A leucine on the target, a MalT-like TPR region domain-containing protein, sits where the first and third helices of a 69-residue minibinder meet, with charged residues close by. All structures and binding outcomes here are computed predictions, not laboratory measurements.

Target sequence: MGAESEQLVLPLFALGNLLIKEGKTTDAENAFLRILNIYKILYGEGDERVGMTMCSLANVKCAEGNVDDAILLYQNALLLLKDSKNVSSNNGRIEKVMIDLAELLHSVGRGKEGRELLEECLLITEQHRGKEHPDTVTHLMNLATSYSRSKNFVEAERLLRTSLKIMSKTVSPDDQSISFPMLNLAVTLYNLDQNEEAEQLALEVLLIREKSFGKDSLPVGEALDCLVSIQSRLGKDDKELLGHLQRVLKIQEKAFGNDSEEYSVLEVDHEIEEYASIIHSALAVDKELQPEKVTKQMLLVDGSF

Starting binder: MTPEEALAKVLRIFKSSPSAPEDEGLNRRFMELLRQYFKAKTPLEKRRLIMAMISVVEERLENAERRAQ

The two are predicted to dock like this:
């Protein structure tokens, strides 16, 4: 039986997950390695429990920033799960591992490999659950996102329209779940310069999400963000656009507070000249500024703060 | 949407919308808010300043609508 027993697995699992949250990744790894050893002794190296424990170890590697090691662990786990003697008990566990692995692959620029996994998820689910199952819609959406990341918006559109067609047969047009592929389609159409249809979809998403999640909710903010971009491109009424902007900013203030993670040095650098032009134009509107007064104000801005 | 993206949209509207002598106070308020934006250190303060700028531009648009009647 060795020194380890199965009754230690639940405590070790809870400890490992807590240690990840605390940033103690070496200790977390040791906890999951102990679980791995217990399962190998009890059930053999080919058991699905060994594979699932490898996924926990992959999460530790992600927390350490060792994404390549995490990918290897997920790949090995996937092989174990596919080769398990309980292959007929496909309970969606393999698909979850494939989705998680695909996300890691995208994060390191291996998006084609990630997409192949997502295509496999779709085929497996279609064969076992049918083409119109809710899980099939989930896989269509994940695949559409993968195509969007590679800027293949034509394929993303096709998959999202298929998703919506399937959902139209099983959920009401008002159901909050339909708003998610609908917003993705609006964003996709915006990227394809199909702005009128994109606006129509974004407006419909906004109404659904306001009813289902509340007018100040993050899902409403996401719809408004999309709508602002579309309406800005279409040259829509300035008052309506400003109203939507106000709502987005209020939602973000409430949800994030002191959120600084959205800053990008690259985006700021890209727009520095545009901001300078806008500021120069805005200063010219202030007709109370005199050449002498402007010089004094510029000196104060330059360094006297 | 980042604060910089929101600011860019507000500034474009501010530049393109009509202004008249009655708006001089609003224009000065807008410029002060913009100056404060570039001194702000947190995204929260930046968002609050942009929301104040939006309110100024909305009032200026209302004035322009009134003049067009």
């Amino acid at each position: 039986m060795g020194a380890e027993s199965e009754q230690l697995v639940l405590p070790l699992f809870a400890l490992g997950n807590l240690l990840i949250k605390e940033g103690k990744t070496t200790d977390a790894e040791n906890a999951f390695l102990r679980i791995l050893n217990i399962y190998k002794i009890l059930y053999g190296e080919g058991d699905e429990r060994v594979g699932m424990t490898m996924c926990s170890l992959a999460n530790v590697k992600c927390a350490e920033g060792n994404v390549d090691d995490a990918i290897l662990l997920y790949q090995n786990a996937l092989l174990l799960l596919k080769d398990s003697k309980n292959v007929s008990s496909n309970n969606g566990r393999i698909e979850k591992v494939m989705i998680d692995l695909a996300e890691l692959l995208h994060s390191v620029g291996r998006g084609k490999e990630g997409r192949e996994l997502l295509e496999e998820c779709l085929l497996i689910t279609e064969q076992h659950r049918g083409k119109e199952h809710p899980d099939t819609v989930t896989h269509l959406m994940n695949l559409a996102t993968s195509y969007s990341r590679s800027k293949n918006f034509v394929e993303a559109e096709r998959l999202l329209r298929t998703s919506l067609k399937i959902m139209s047969k099983t959920v009401s047009p008002d159901d909050q779940s339909i708003s998610f592929p609908m917003l993705n389609l609006a964003v996709t159409l915006y990227n394809l310069d199909q702005n009128e249809e994109a606006e129509q979809l974004a407006l419909e998403v906004l109404l659904i999400r306001e009813k289902s999640f509340g007018k100040d909710s993050l899902p409403v903010g996401e719809a408004l963000d999309c709508l602002v971009s579309i309406q800005s491109r279409l040259g829509k009424d300035d008052k309506e656009l400003l109203g939507h902007l106000q709502r987005v900013l209020k939602i973000q203030e409430k949800a994030f507070g002191n959120d600084s993670e959205e800053y990008s040095v690259l985006e700021v650098d890209h727009e520095i000249e545009e901001y300078a032009s806008i500021i120069h134009s805005a200063l010219a509107v202030d007709k109370e500024l005199q050449p002498e007064k402007v010089t004094k104000q510029m000196l104060l801005v330059d360094g006297s703060f | 949407m980042t604060p910089e993206e929101a600011l860019a949209k507000v500034l474009r509207i501010f530049k393109s919308s009509p202004s008249a002598p009655e708006d001089e106070g609003l224009n000065r308020r807008f410029m002060e808010l913009l100056r404060q934006y570039f001194k702000a250190k947190t995204p929260l303060e930046k968002r609050r300043l942009i929301m104040a700028m939006i309110s100024v531009v909305e009032e200026r648009l209302e004035n322009a609508e009134r003049r067009a009647q």

Each variant is made from the current lead, initially the starting binder, and compared with it.

## S16E

Binder Ser16, in helix 1, only grazes target Asp238. Would S16E disrupt binding?

No, predicted binding looks undisturbed, and the current lead stays. The glutamate finds no steady partner and the binder shifts, suggesting that this side chain contributes little.

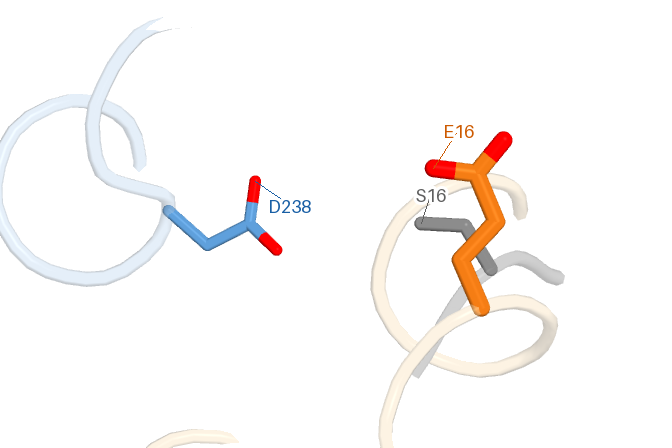
S16E near target Asp238, with the old side chain in gray, the new one in orange and target residues in blue. Only one of the repeated predictions is pictured each time, with dashes for its possible hydrogen bonds; the discussion ignores those that don't recur across predictions.

## L61Y

Binder Leu61, in helix 3, rests against target Asp238 and Lys239. What's L61Y likely to do to binding?

Likely enhance it, so this variant becomes the current lead. The tyrosine lies against target Leu242, and binder Met1, Glu5 and Ser16 gain hydrogen bonds. The benefit may owe as much to these distant adjustments as to the ring.

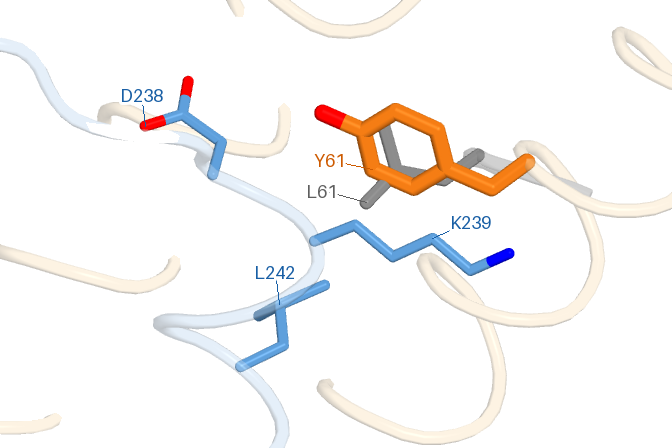
L61Y with target Asp238, Lys239 and Leu242.

## R48N

Binder Arg48, in helix 3, just brushes target Glu253. Does R48N damage binding?

It does; predicted binding suffers severely, and arginine stays. The binder can no longer be placed reliably. Losing a long, positive side chain near a glutamate may matter, though so light a contact hardly explains so large a drop.

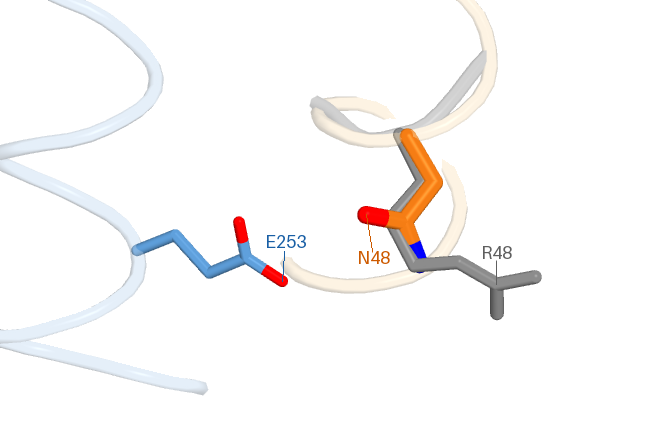
R48N laid onto the earlier design's pose, beside target Glu253.

## I13Y

Binder Ile13, in helix 1, nestles against target Asp238 and Leu242. Does I13Y bring about stronger binding than the current lead's?

No, predicted binding weakens drastically, and isoleucine stays. No dependable binding arrangement emerges, probably because the bulky, polar-tipped ring cannot fit where a compact side chain does.

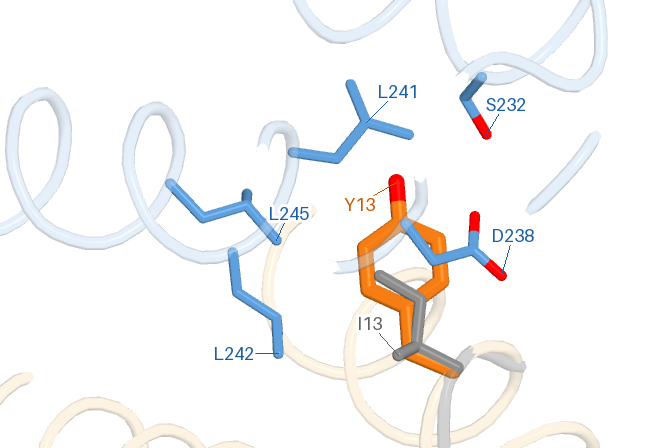
I13Y laid onto the earlier design's pose, among target Asp238, Leu241, Leu242 and Leu245.

## E5K

Binder Glu5, early in helix 1, hydrogen-bonds to target Ser264. Does E5K leave binding intact?

Yes, and it is predicted to improve it, so the substitution joins the current lead. The lysine forms a salt bridge with target Glu271, while binder Lys9 gives up its own bridge to that residue. A positive charge plausibly suits this acidic neighborhood better.

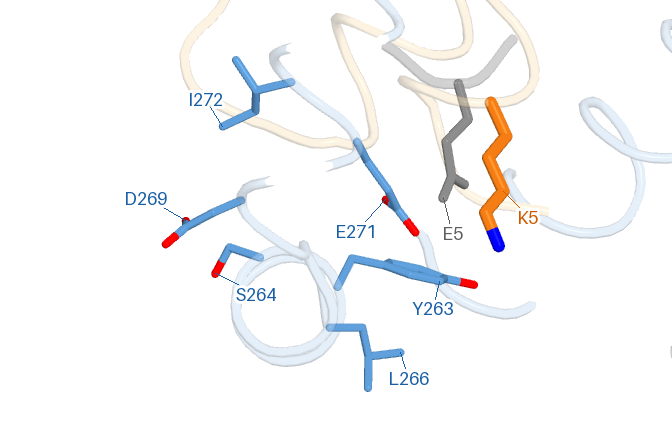
E5K with target Ser264, Leu266, Asp269 and Glu271.

## E58P

Binder Glu58, within helix 3, skims target Leu242, Gly243 and Gln246. Would E58P disrupt binding?

Yes, modelled binding is weaker, and glutamate stays. The proline makes no lasting contact, the binder shifts, and its Lys5 and Arg12 lose salt bridges. Proline cannot donate a backbone hydrogen bond, so it probably distorts the helix.

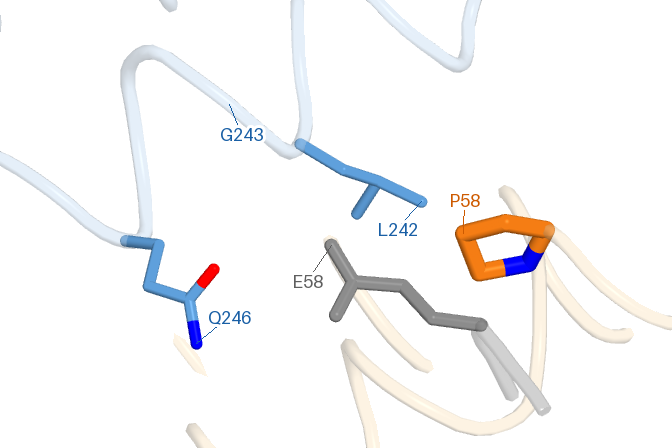
E58P with target Leu242, Gly243 and Gln246.

## K9I

Binder Lys9, in helix 1, leans on target Val228. What's K9I likely to do to binding?

Likely enhance it, and the substitution is carried forward. The isoleucine settles against target Leu241 and Leu245, and binder Ile13 also reaches Leu241. These leucines probably favor a branched hydrocarbon over a charge that is costly to shield from water.

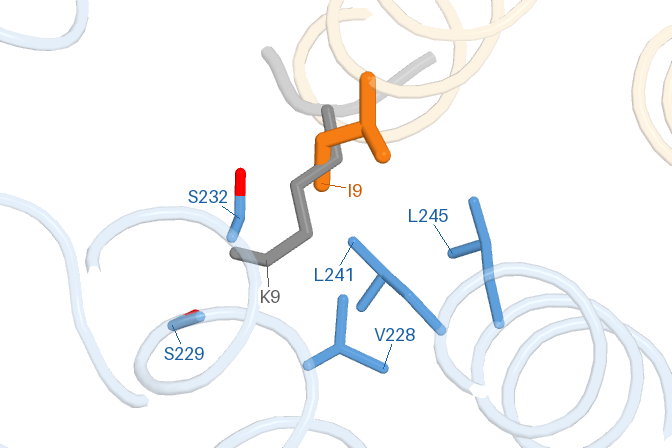
K9I with target Val228, Leu241 and Leu245.

## M51I

Binder Met51, in helix 3, lies across target Gln246, Leu249 and Lys250, with a backbone hydrogen bond to Gln246. Does M51I damage binding?

It doesn't; predicted binding is stable, and the current lead stays. Isoleucine loses target Gln246 but still covers Leu249 and Lys250, which may be enough.

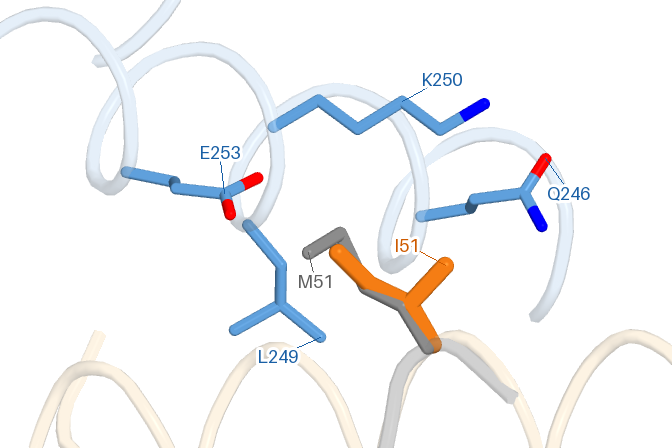
M51I with target Gln246, Leu249 and Lys250.

## M51R

Binder Met51 thus still touches target Gln246, Leu249 and Lys250. Does M51R bring about stronger binding?

No; computed binding about matches the current lead's, and methionine stays. Arginine keeps those contacts and adds a salt bridge with target Glu253, but repulsion from nearby Lys250 may cancel the gain.

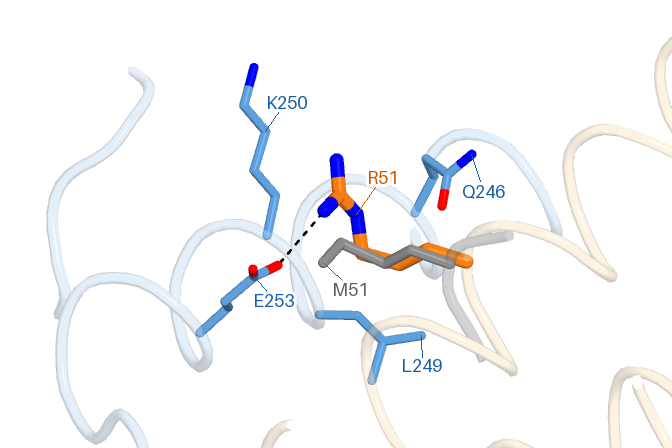
M51R with target Gln246, Leu249, Lys250 and Glu253.

## R35T

Binder Arg35, in helix 2, forms salt bridges with target Asp286 and Glu288 and touches Leu289. Does R35T leave binding intact?

Yes, essentially untouched in the prediction, so the current lead stands. Threonine merely grazes target Pro291. The lost bridges may be worth little because water competes for charges on a loop.

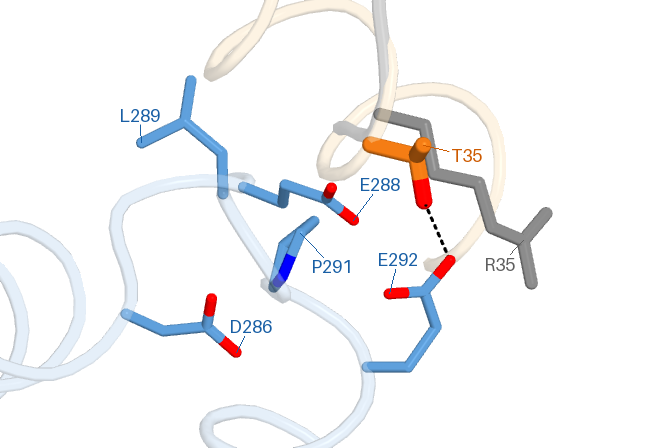
R35T with target Asp286, Glu288, Leu289 and Pro291.

## I54F

Binder Ile54, in helix 3, fits against target Leu242, Leu245 and Gln246. Would I54F disrupt binding?

Yes, predicted binding is badly disrupted, and isoleucine stays. The ring keeps those partners and reaches target Leu249, but binder Ile50 loses that leucine and binder Arg48 no longer rests on target Glu253. The extra bulk probably crowds a well-filled interface.

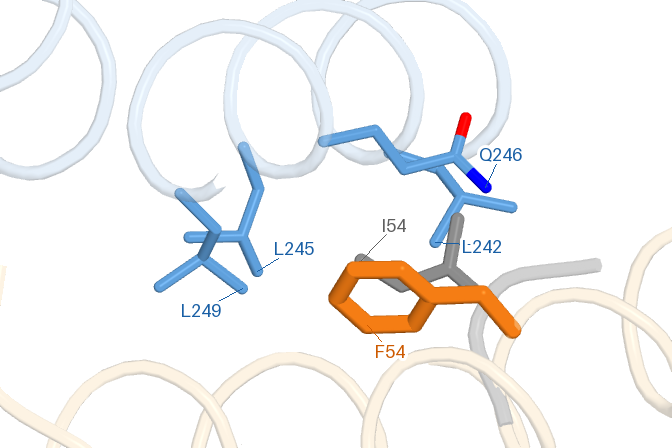
I54F with target Leu242, Leu245, Gln246 and Leu249.

## E4I

Binder Glu4, in helix 1, touches target Met298. What's E4I likely to do to binding?

Likely nothing, and glutamate stays. Isoleucine keeps that contact and adds target Ile279, but the position may be too peripheral for extra nonpolar contact to pay.

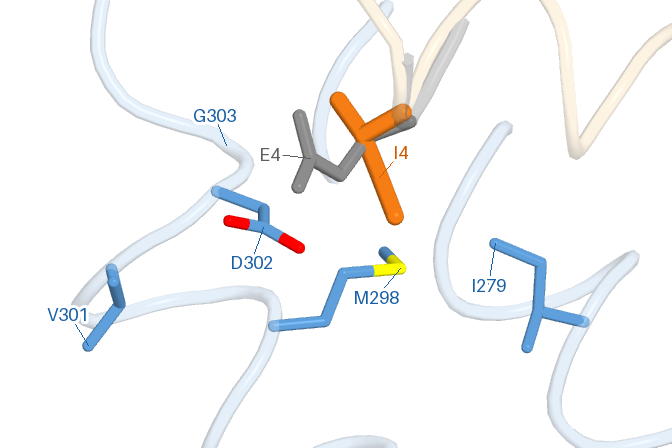
E4I with target Ile279, Met298 and Val301.

## F38V

Binder Phe38, in helix 2, sits against target Leu283 and Val294. Does F38V damage binding?

It doesn't; modelled binding holds steady, and the current lead is unchanged. Valine scarcely reaches target Val294, suggesting that the ring's contacts are dispensable.

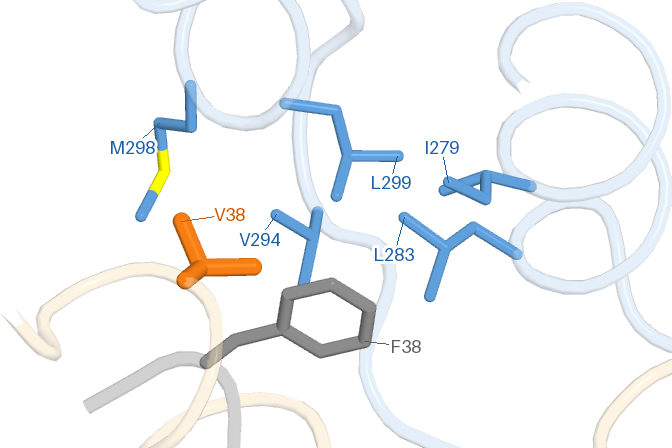
F38V with target Leu283 and Val294.

## Y61L

Binder Tyr61 now touches target Lys239 and Leu242. Does Y61L, restoring the starting residue, bring about stronger binding?

No; predicted binding is about level, and tyrosine stays. Leucine keeps target Lys239, while binder Glu58 picks up target Leu242. Tyrosine's earlier advantage may depend on the rest of the binder, which has since changed.

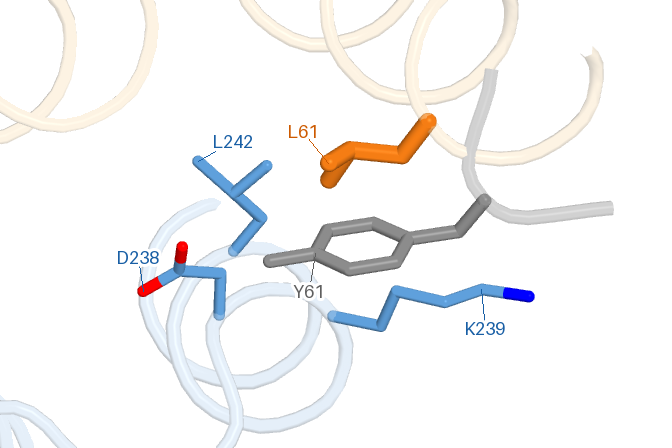
Y61L with target Asp238, Lys239 and Leu242.

## What does this target want from a binder?

The best design carries E5K+K9I+L61Y and is predicted to bind far better than the start, with a confidently modelled interface.

Final binder: MTPEKALAIVLRIFKSSPSAPEDEGLNRRFMELLRQYFKAKTPLEKRRLIMAMISVVEERYENAERRAQ

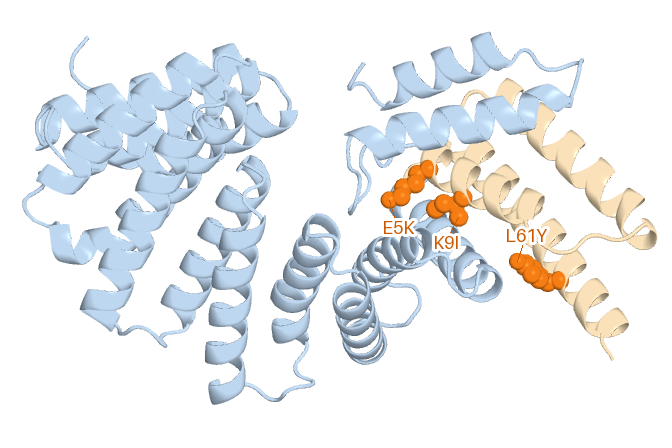
The final complex, with the target pale blue, the binder pale orange and the side chains changed by E5K+K9I+L61Y as orange spheres.

The predictions favor compact nonpolar side chains from helices 1 and 3 against target Leu241, Leu242, Leu245 and Leu249, notably isoleucine at binder positions 9, 13 and 54. Around that core they favor positive charges at binder positions 5 and 48. In the final model, binder Arg48 pairs with target Glu253, while binder Lys5 hydrogen-bonds to target Ser229, Ser264 and the Leu266 backbone.

Binder positions 4, 16, 35, 38 and 51 tolerate the substitutions tried, and position 61 ultimately accepts tyrosine or leucine. The predictions argue against aromatic bulk at 13 or 54, asparagine at 48, and proline within helix 3 at 58.